A nanobody against the sulfur carrier protein ThiS

The site considered here poses a problem of mixed chemistry. On ThiS, a sulfur carrier protein from Bacillales, strands carry hydrophobic side chains next to glutamates, and the chain ends in a glycine-rich tail that offers little except backbone. A binder must cover the nonpolar surface without leaving the neighbouring polar groups buried and unpaired.

The target sequence is: MTLTINGVEKEIADTILTVEDLIHFFDWGHRVVIVEVNQTILTKDQHGSTTLRNGDQVEIVSFVGGG

The starting nanobody is: QVQLVESGGGPVEAGGSLRLSCAASGRSLDEYHVAWFRQAPGKEREFLSVLVRGYDAYSIADSVKGRFTMSRDPAKITVYLQMNGLKPEDTAVYYCAAGTGTRISLLWRPEGYKDWGQGTQVTVSS

This is the structural model for those sequences.
């Protein structure tokens, strides 16, 4: 499938199903990231349950500190 | 909407520290993005830090990274900005703001926030 990630189109393997899968595919699993899918920010609890579709627009930014 | 009250500002010597508080009036902030901004005289509001709804971590502006940190209490009715190594350039009115927007691009901008405190003055003397 093709996703737009941070404004750039990328080919992603169809074995990537959820936002959480995408995070691990890019090796961001040890970082805290905020994710927006199709103009809607997800909570952290939604990363594992949000499925990706061909043509989805994804914005991902990392956090720098922790509370 | 939520009512916000900042406190903890005041005069401080350069190199000193202050801890700002932003309290919600009788309600939890857990459904909000909560951010700190500041405004120096004659300048636009500058983004400092944000705790995004549904996350335990914050983002912070490069200009204050390493000196300022953001946190919140476990009851999620108060957020804090810890400011260390203060400089005269940090002199400003500091605001907390709350928003429910859905776009990452607005998290760093005042337009992404509908509820604002009155601000607390921080004055850093040399």
């Amino acid at each position: 499938m093709t996703l737009t990630i941070n404004g750039v189109e990328k080919e992603i393997a169809d074995t990537i199903l959820t936002v959480e899968d995408l995070i691990h595919f890019f090796d961001w699993g040890h970082r805290v990231v905020i994710v927006e899918v199709n103009q809607t920010i997800l909570t952290k609890d939604q990363h594992g349950s949000t499925t990706l579709r061909n043509g989805d627009q994804v914005e991902i930014v990392s956090f720098v500190g922790g509370g | 909407q939520v009512q916000l009250v900042e406190s903890g500002g005041g005069p401080v010597e350069a190199g000193g520290s202050l801890r700002l508080s932003c309290a919600a009036s009788g309600r939890s902030l857990d459904e909000y993005h909560v951010a700190w901004f500041r405004q120096a005289p004659g300048k636009e509001r500058e983004f400092l830090s944000v705790l995004v709804r549904g996350y335990d971590a914050y983002s912070i502006a490069d200009s204050v990274k390493g000196r300022f940190t953001m946190s919140r209490d476990p009851a999620k009715i108060t957020v804090y900005l810890q400011m260390n190594g203060l400089k005269p350039e940090d002199t400003a009115v500091y605001y907390c703001a709350a928003g429910t927007g859905t776009r990452i691009s607005l998290l760093w901008r005042p337009e992404g926030y509908k509820d604002w405190g009155q601000g607390t003055q921080v004055t850093v003397s040399s």

Residues are numbered sequentially along each chain, without an antibody numbering scheme. Every structure and outcome reflects a computed view of the interface, and none is a laboratory measurement.

In the starting model, the binder's CDR2 loop lies against target Val32 to Val35, Leu42 to Lys44, His47 and the tail from Phe63 onward. CDR3 meets a patch that includes target Ile34, Glu36, Gln39, Ile41 and Val61. Each mutant of the binder is compared with its parent sequence, the best design up to that point.

Swapped into the starting sequence, Gly101Ala + Trp108Tyr boosts predicted binding to the target. Both CDR3 positions are peripheral. Binder residue 101 grazes target Ile41 before and after, while residue 108 trades a glancing contact with target Val61 for one with Ile34. Elsewhere, binder Tyr58 gains contact with target Gly67. These small shifts do not show which change matters, and both are carried forward.

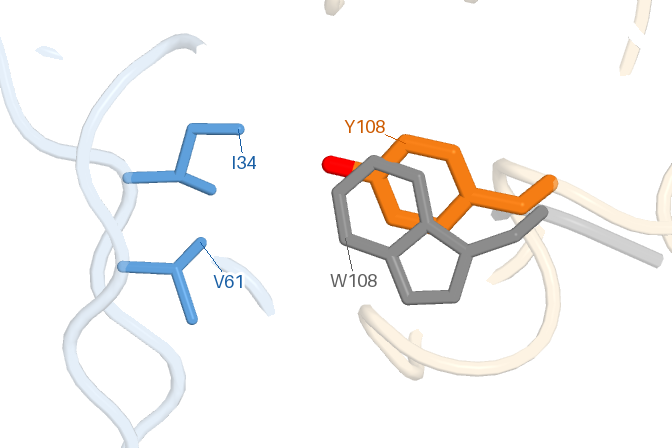
Binder Trp108Tyr, with the old side chain in gray, the new one in orange, and target Ile34 and Val61 in blue. Each close-up shows one of several predicted models, with close polar atoms joined by dashes; only those that persist from model to model count as bonds in the text.

The Ala57Asn mutant is set against the parent sequence, and its modelled binding is judged better. Alanine at this CDR2 position rests on target Val32 and Phe63. Asparagine keeps both contacts and also reaches target Gly67, forming a hydrogen bond to its backbone. An amide is a natural partner for a tail without side chains, which plausibly explains the gain. The change is kept.

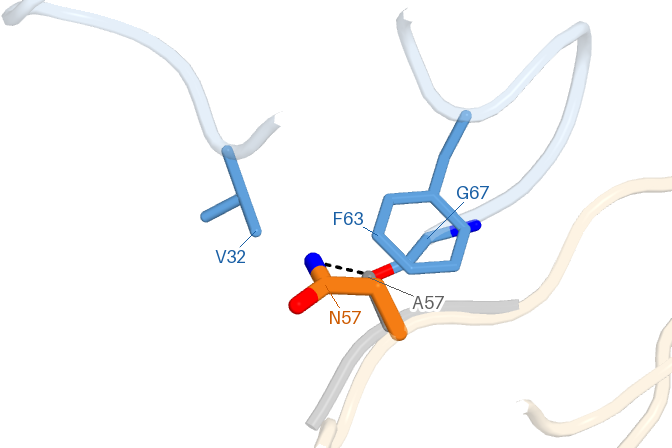
Binder Ala57Asn with target Val32, Phe63 and Gly67.

Introduce Glu31Leu + Val52Pro and the prediction shows no real shift in binding. Binder residue 31, in CDR1, has no lasting contact with the target in either form. In CDR2, proline rests on target Phe63 as valine does and adds Ile34, but the extra contact brings no evident benefit. The parent sequence stands.

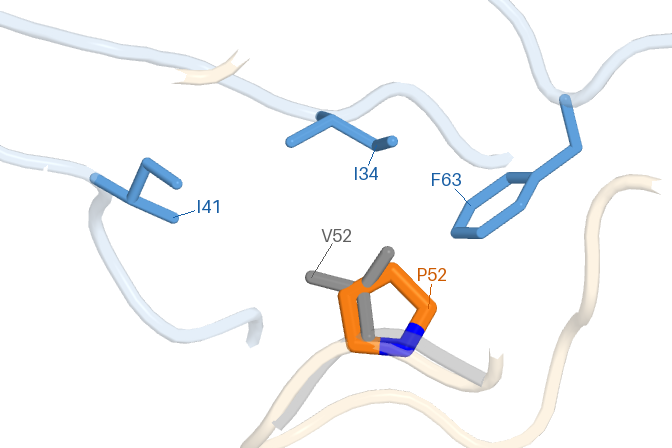
Binder Val52Pro with target Ile34, Ile41 and Phe63.

Placed in the parent sequence, Ile104Met severely impairs predicted binding. This CDR3 isoleucine sits against target Ile34, Glu36, Ile41, Glu59 and Val61, with its backbone hydrogen bonded to Glu36. Methionine keeps most of this but exchanges target Ile41 for Val35, and the salt bridge from binder Arg103 to target Glu36 disappears. A flexible, unbranched chain may hold this part of the loop less precisely. Isoleucine stays.

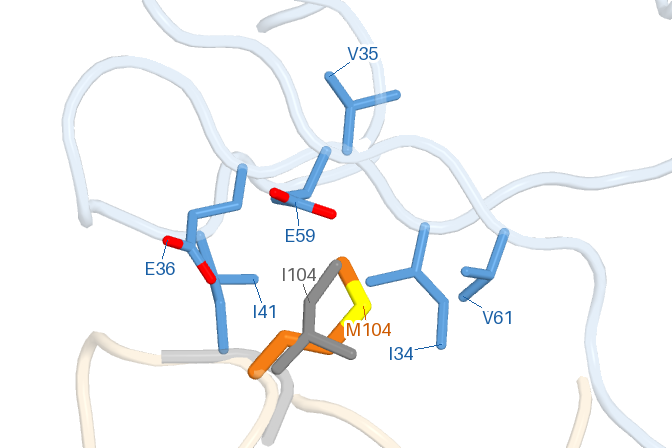
Binder Ile104Met among target Ile34, Val35, Glu36, Ile41, Glu59 and Val61.

When Ile104His + Tyr108His is compared with the parent sequence, its computed binding is judged far worse. Binder His104 adds a hydrogen bond to target Glu36 but leaves Ile34, and binder His108 makes no steady contact. Binder Tyr55 also loses its packing against target Val32 and Leu42. A polar ring probably suits the nonpolar surface beneath binder position 104 poorly, although the two effects cannot be separated. Neither change is kept.

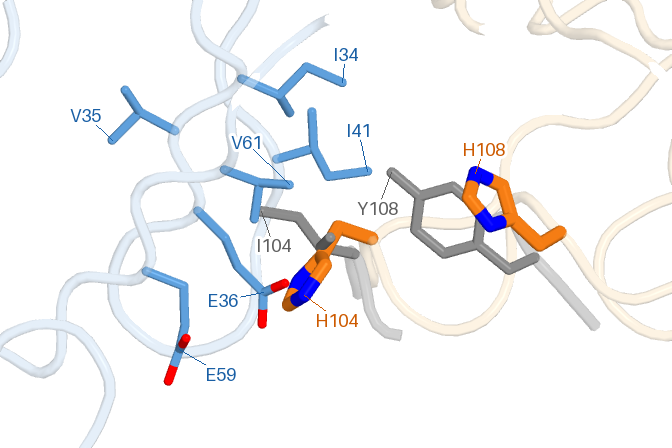
Binder Ile104His + Tyr108His with target Ile34, Glu36, Ile41, Glu59 and Val61.

Make the Val34Ala change in the binder and expected binding stays about the same. Neither side chain at this CDR1 position steadily touches the target, so the smaller one appears to cost the interface nothing. The parent sequence keeps its valine.

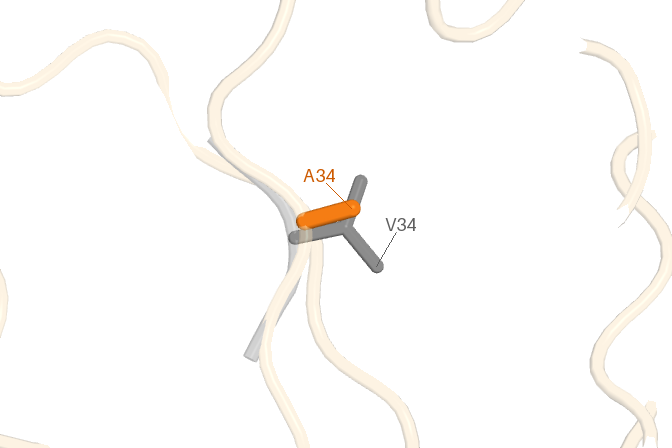
Binder Val34Ala, with no target residue near enough to be drawn.

Swapped into the parent sequence, Val52Gln + Leu107Phe greatly weakens predicted binding. In the parent, binder Val52 lies on target Phe63 and binder Leu107 on target Ile41. The mutant cannot be placed reliably on the target, so its contacts are unknown. A polar amide at one hydrophobic contact, or a bulkier ring at the other, could be responsible. Both changes are dropped.

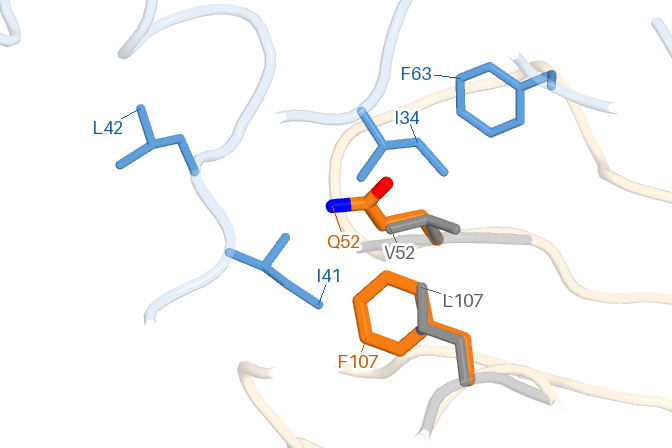
Binder Val52Gln + Leu107Phe laid onto the parent's pose, with target Ile34, Ile41, Leu42 and Phe63.

The Asn57Leu mutant is weighed against the parent sequence, and its modelled binding is judged worse. Leucine still touches target Val32, Phe63 and Gly67, but the hydrogen bond to Gly67 is gone, as is one from binder Ser59 to the backbone of target Val64. Reaching the tail thus seems to be worth less than pairing with it. Asparagine is retained.

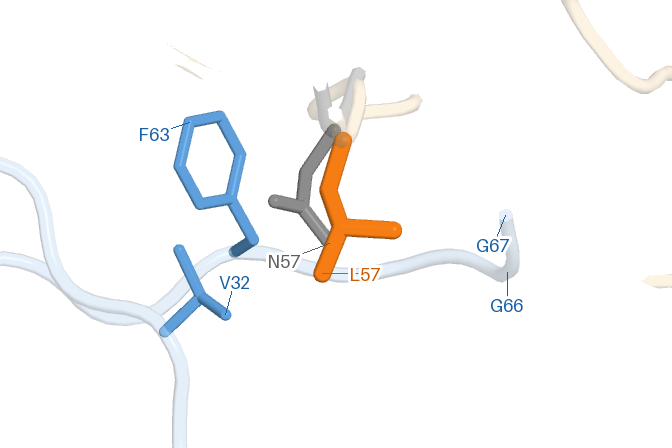
Binder Asn57Leu with target Val32, Phe63, Gly66 and Gly67.

Introduce Gly54Asn + Arg103Leu and the result is a steep decline in predicted binding. In CDR2, binder Gly54 shares a backbone hydrogen bond with target Lys44, whereas asparagine leans on target Thr43 instead. In CDR3, leucine preserves arginine's contact with target Gln39 but cannot form its salt bridge to Glu36. Binder Tyr55 also loses packing against target Ile34 and Leu42. Each loop gives up a polar interaction, and either loss could matter. The parent sequence stands.

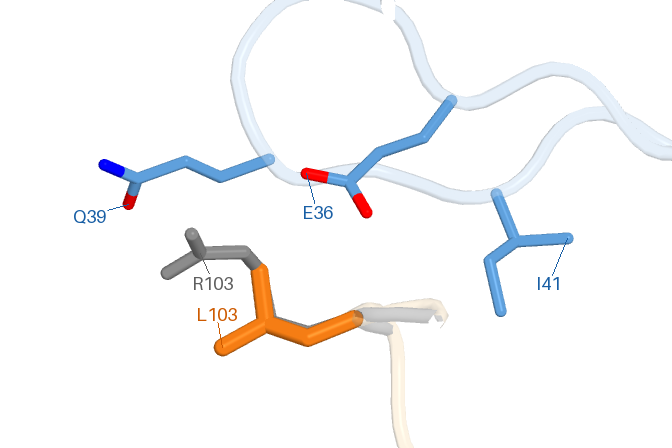
Binder Arg103Leu with target Glu36, Gln39 and Ile41.

Placed in the parent sequence, Tyr58Thr does not appreciably alter computed binding. The CDR2 tyrosine lies along target Gly66 and Gly67, while threonine only brushes target Phe63. The ring's contact with the tail therefore appears dispensable, but the change offers no gain and is not adopted.

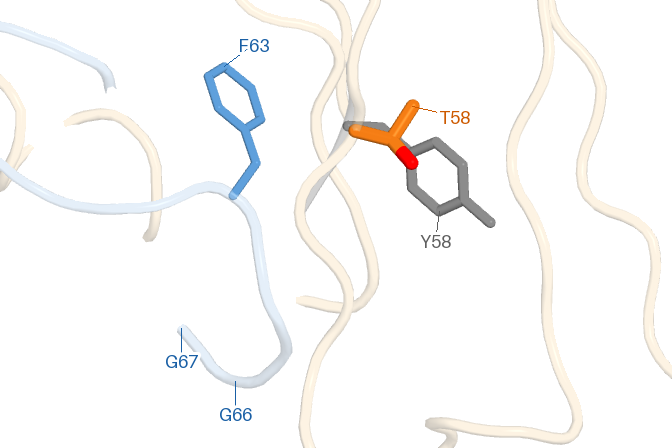
Binder Tyr58Thr with target Phe63, Gly66 and Gly67.

Set against the parent sequence, Gly54Tyr + Tyr55Glu is judged far worse in predicted binding. Binder Tyr55 nestles among target Val32, Ile34, Leu42, Thr43, Lys44, His47 and Phe63, with hydrogen bonds to His47 and the Leu42 backbone. Glutamate replaces all this with a hydrogen bond to the backbone of target Lys44, while binder Tyr54 rests on target Thr43 and lacks glycine's backbone bond. CDR2 gains backbone bonds to target Val64 and Gly66 but lets go of Gly67, a rearrangement that apparently cannot compensate. Both changes are discarded.

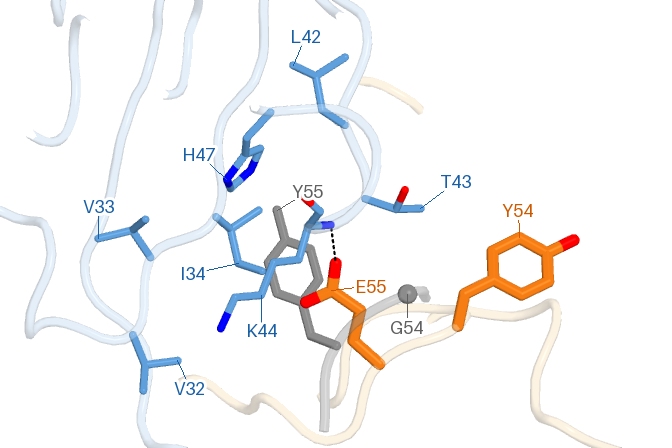
Binder Gly54Tyr + Tyr55Glu with target Val32, Ile34, Leu42, Thr43, Lys44 and His47.

Introduce Val52Pro + Ser105Trp and modelled binding improves. Proline takes over valine's contact with target Phe63, and binder residue 105, in CDR3, has no steady target contact as serine or tryptophan. Nearby, binder Arg103 now lies against target Glu36, its salt bridge partner. The contacts do not really explain the gain. The earlier neutral mutant containing Val52Pro hints at an indirect role for the tryptophan, but neither change is tested alone. Both enter the parent sequence.

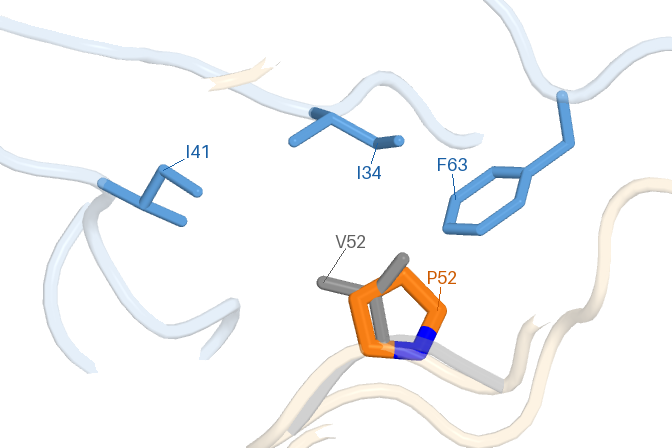
Binder Val52Pro beside target Ile34, Ile41 and Phe63.

Swapped into this parent sequence, Asp56Pro + Asn57Asp impairs predicted binding. Binder residue 56 goes from skimming target Gly67 to resting on Lys44. Binder Asp57 keeps only target Phe63, losing Val32 and the hydrogen bond to Gly67. In the binder's framework, Ile60 loses its backbone bond to target Val64, and Lys65 parts from target Gly65. A carboxylate cannot donate a hydrogen bond as an amide does, which may loosen the tail, though the proline could also contribute. The pair is not kept.

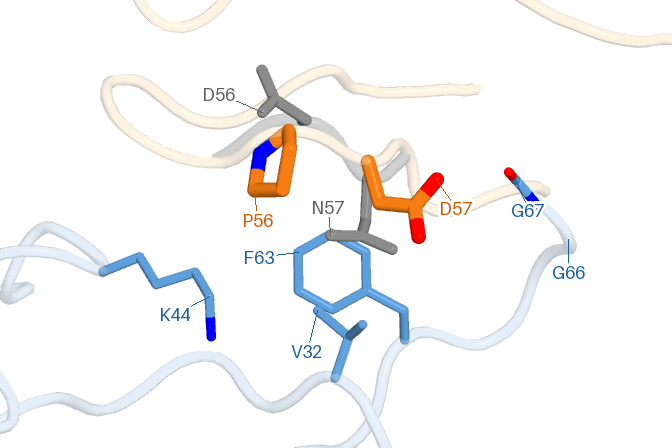
Binder Asp56Pro + Asn57Asp with target Val32, Lys44, Phe63, Gly66 and Gly67.

The Tyr55Leu mutant is compared with the parent sequence, and its computed binding is judged far worse. Of tyrosine's many neighbours, leucine retains only target Ile34, and the hydrogen bonds to target His47 and the Val35 and Leu42 backbone vanish. Binder Gly54 loses its bond to target Lys44, and binder Asn57 its packing on target Phe63 and Gly67. The tyrosine, which stays, appears both to fill its own site and to position the rest of CDR2.

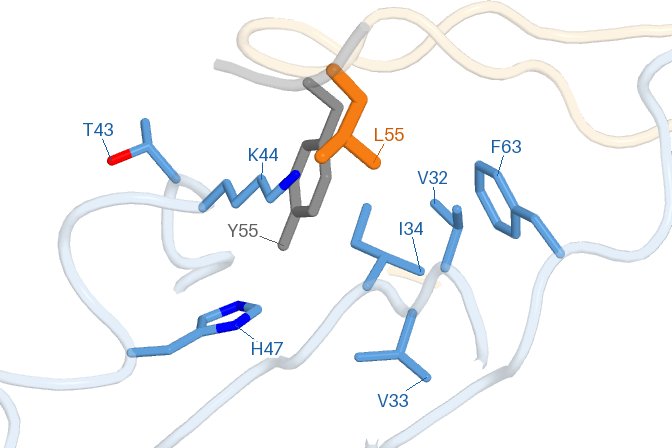
Binder Tyr55Leu with target Val32, Ile34, Thr43, Lys44, His47 and Phe63.

Introduce Tyr55Trp + Ile104Leu and expected binding falls sharply. Tryptophan covers much the same surface as tyrosine and keeps the hydrogen bond to target Leu42, but lacks those to Val35 and His47. Leucine touches the same target residues as isoleucine, and binder Ser59 loses its bond to target Val64. The missing hydroxyl is a plausible cause, though altered branching at binder position 104 cannot be excluded. Neither change is carried forward.

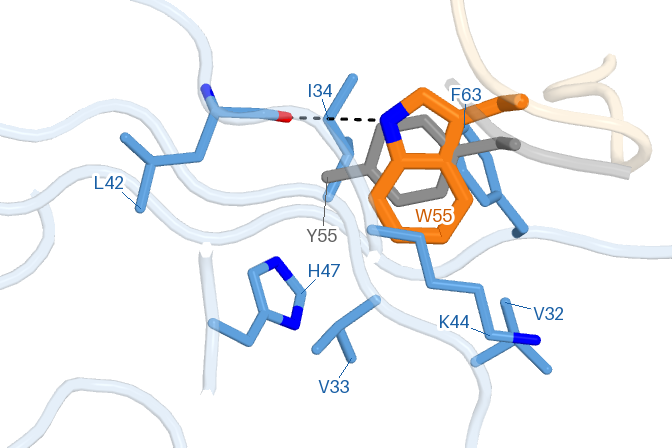
Binder Tyr55Trp with target Val32, Ile34, Leu42, Lys44, His47 and Phe63.

Placed in the parent sequence, Ser59Pro + Tyr108Gly strongly impairs modelled binding. In CDR2, serine's hydrogen bond to the backbone of target Val64 gives way to a proline contact with Phe63. Binder Pro52 and Tyr55 both lose target Phe63, and glycine removes the light touch of binder residue 108 on target Ile34. Proline may distort CDR2, or glycine may slacken CDR3. The parent sequence is unchanged.

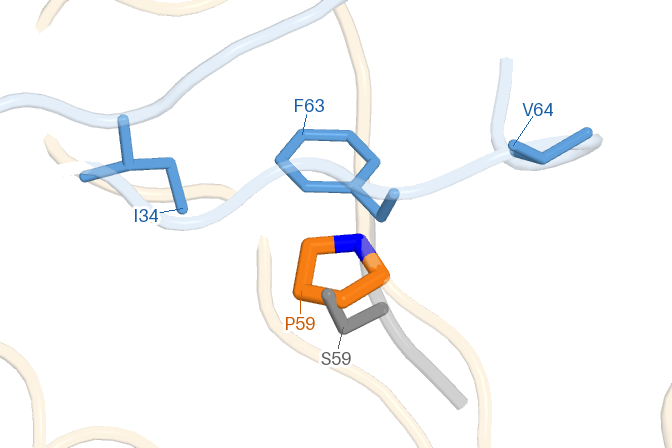
Binder Ser59Pro with target Ile34, Phe63 and Val64.

Weighed against the parent sequence, Gly54Glu is judged far worse in predicted binding. Like asparagine and tyrosine before it, glutamate settles on target Thr43 and forfeits the backbone bond to Lys44. Binder Tyr55 also loses packing against target Val32 and His47. Here the change stands alone, and the pattern shared by such different residues suggests that the loop needs glycine's small size or backbone freedom. Glycine stays.

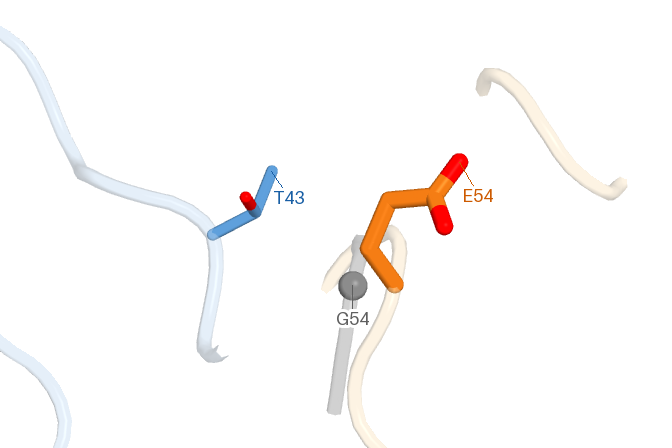
Binder Gly54Glu with target Thr43.

Introduce Tyr58Trp and there is no clear shift in computed binding. Tryptophan lies along target Gly66 and Gly67 just as tyrosine does. Together with the threonine mutant, this suggests that side chain size matters little here. The parent sequence keeps tyrosine.

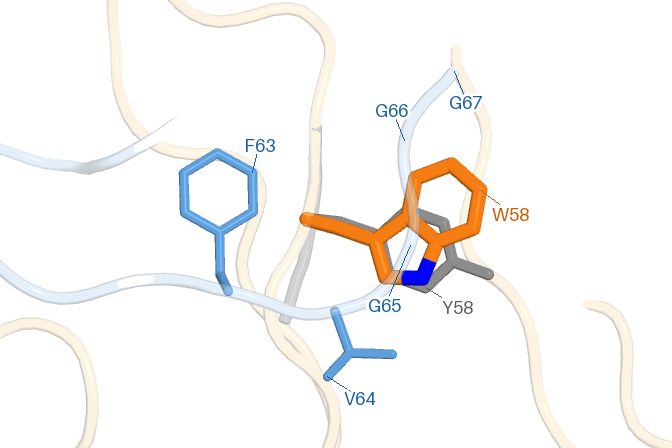
Binder Tyr58Trp with target Phe63, Val64, Gly65, Gly66 and Gly67.

The best design overall carries Val52Pro + Ala57Asn + Gly101Ala + Ser105Trp + Trp108Tyr. It is predicted to bind far better than the starting nanobody, and its interface is modelled with confidence.

Its sequence is: QVQLVESGGGPVEAGGSLRLSCAASGRSLDEYHVAWFRQAPGKEREFLSVLPRGYDNYSIADSVKGRFTMSRDPAKITVYLQMNGLKPEDTAVYYCAAGTATRIWLLYRPEGYKDWGQGTQVTVSS

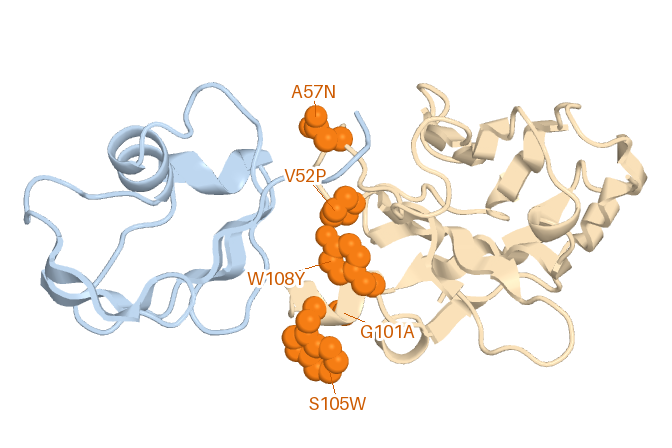
The whole final complex, with the target in pale blue, the binder in pale orange and the side chains that differ from the start as orange spheres.

The predictions favor a binder anchored through both CDR2 and CDR3. In CDR2, they favor tyrosine at position 55, combining aromatic packing with hydrogen bonds to target His47 and the nearby backbone, and glycine at 54, pairing with the backbone of target Lys44. In CDR3, they favor the branched, nonpolar isoleucine at 104 over target Ile34, Ile41 and Val61. Arginine at binder position 103, facing target Glu36, probably helps too, though it is never changed alone.

The target's tail appears best held by hydrogen bonds to its backbone, from an amide at binder position 57, supported by binder Ser59 and the backbone of Ile60. Binder positions 31, 34 and 58 tolerate the replacements tried, and 52 accepts valine or proline, while the binder's Ala101, Trp105 and Tyr108 are favored only as members of paired changes. The predictions argue against adding a side chain at binder position 54, replacing the residues at 55 or 104, and giving up hydrogen bonds to the tail for nonpolar contact alone.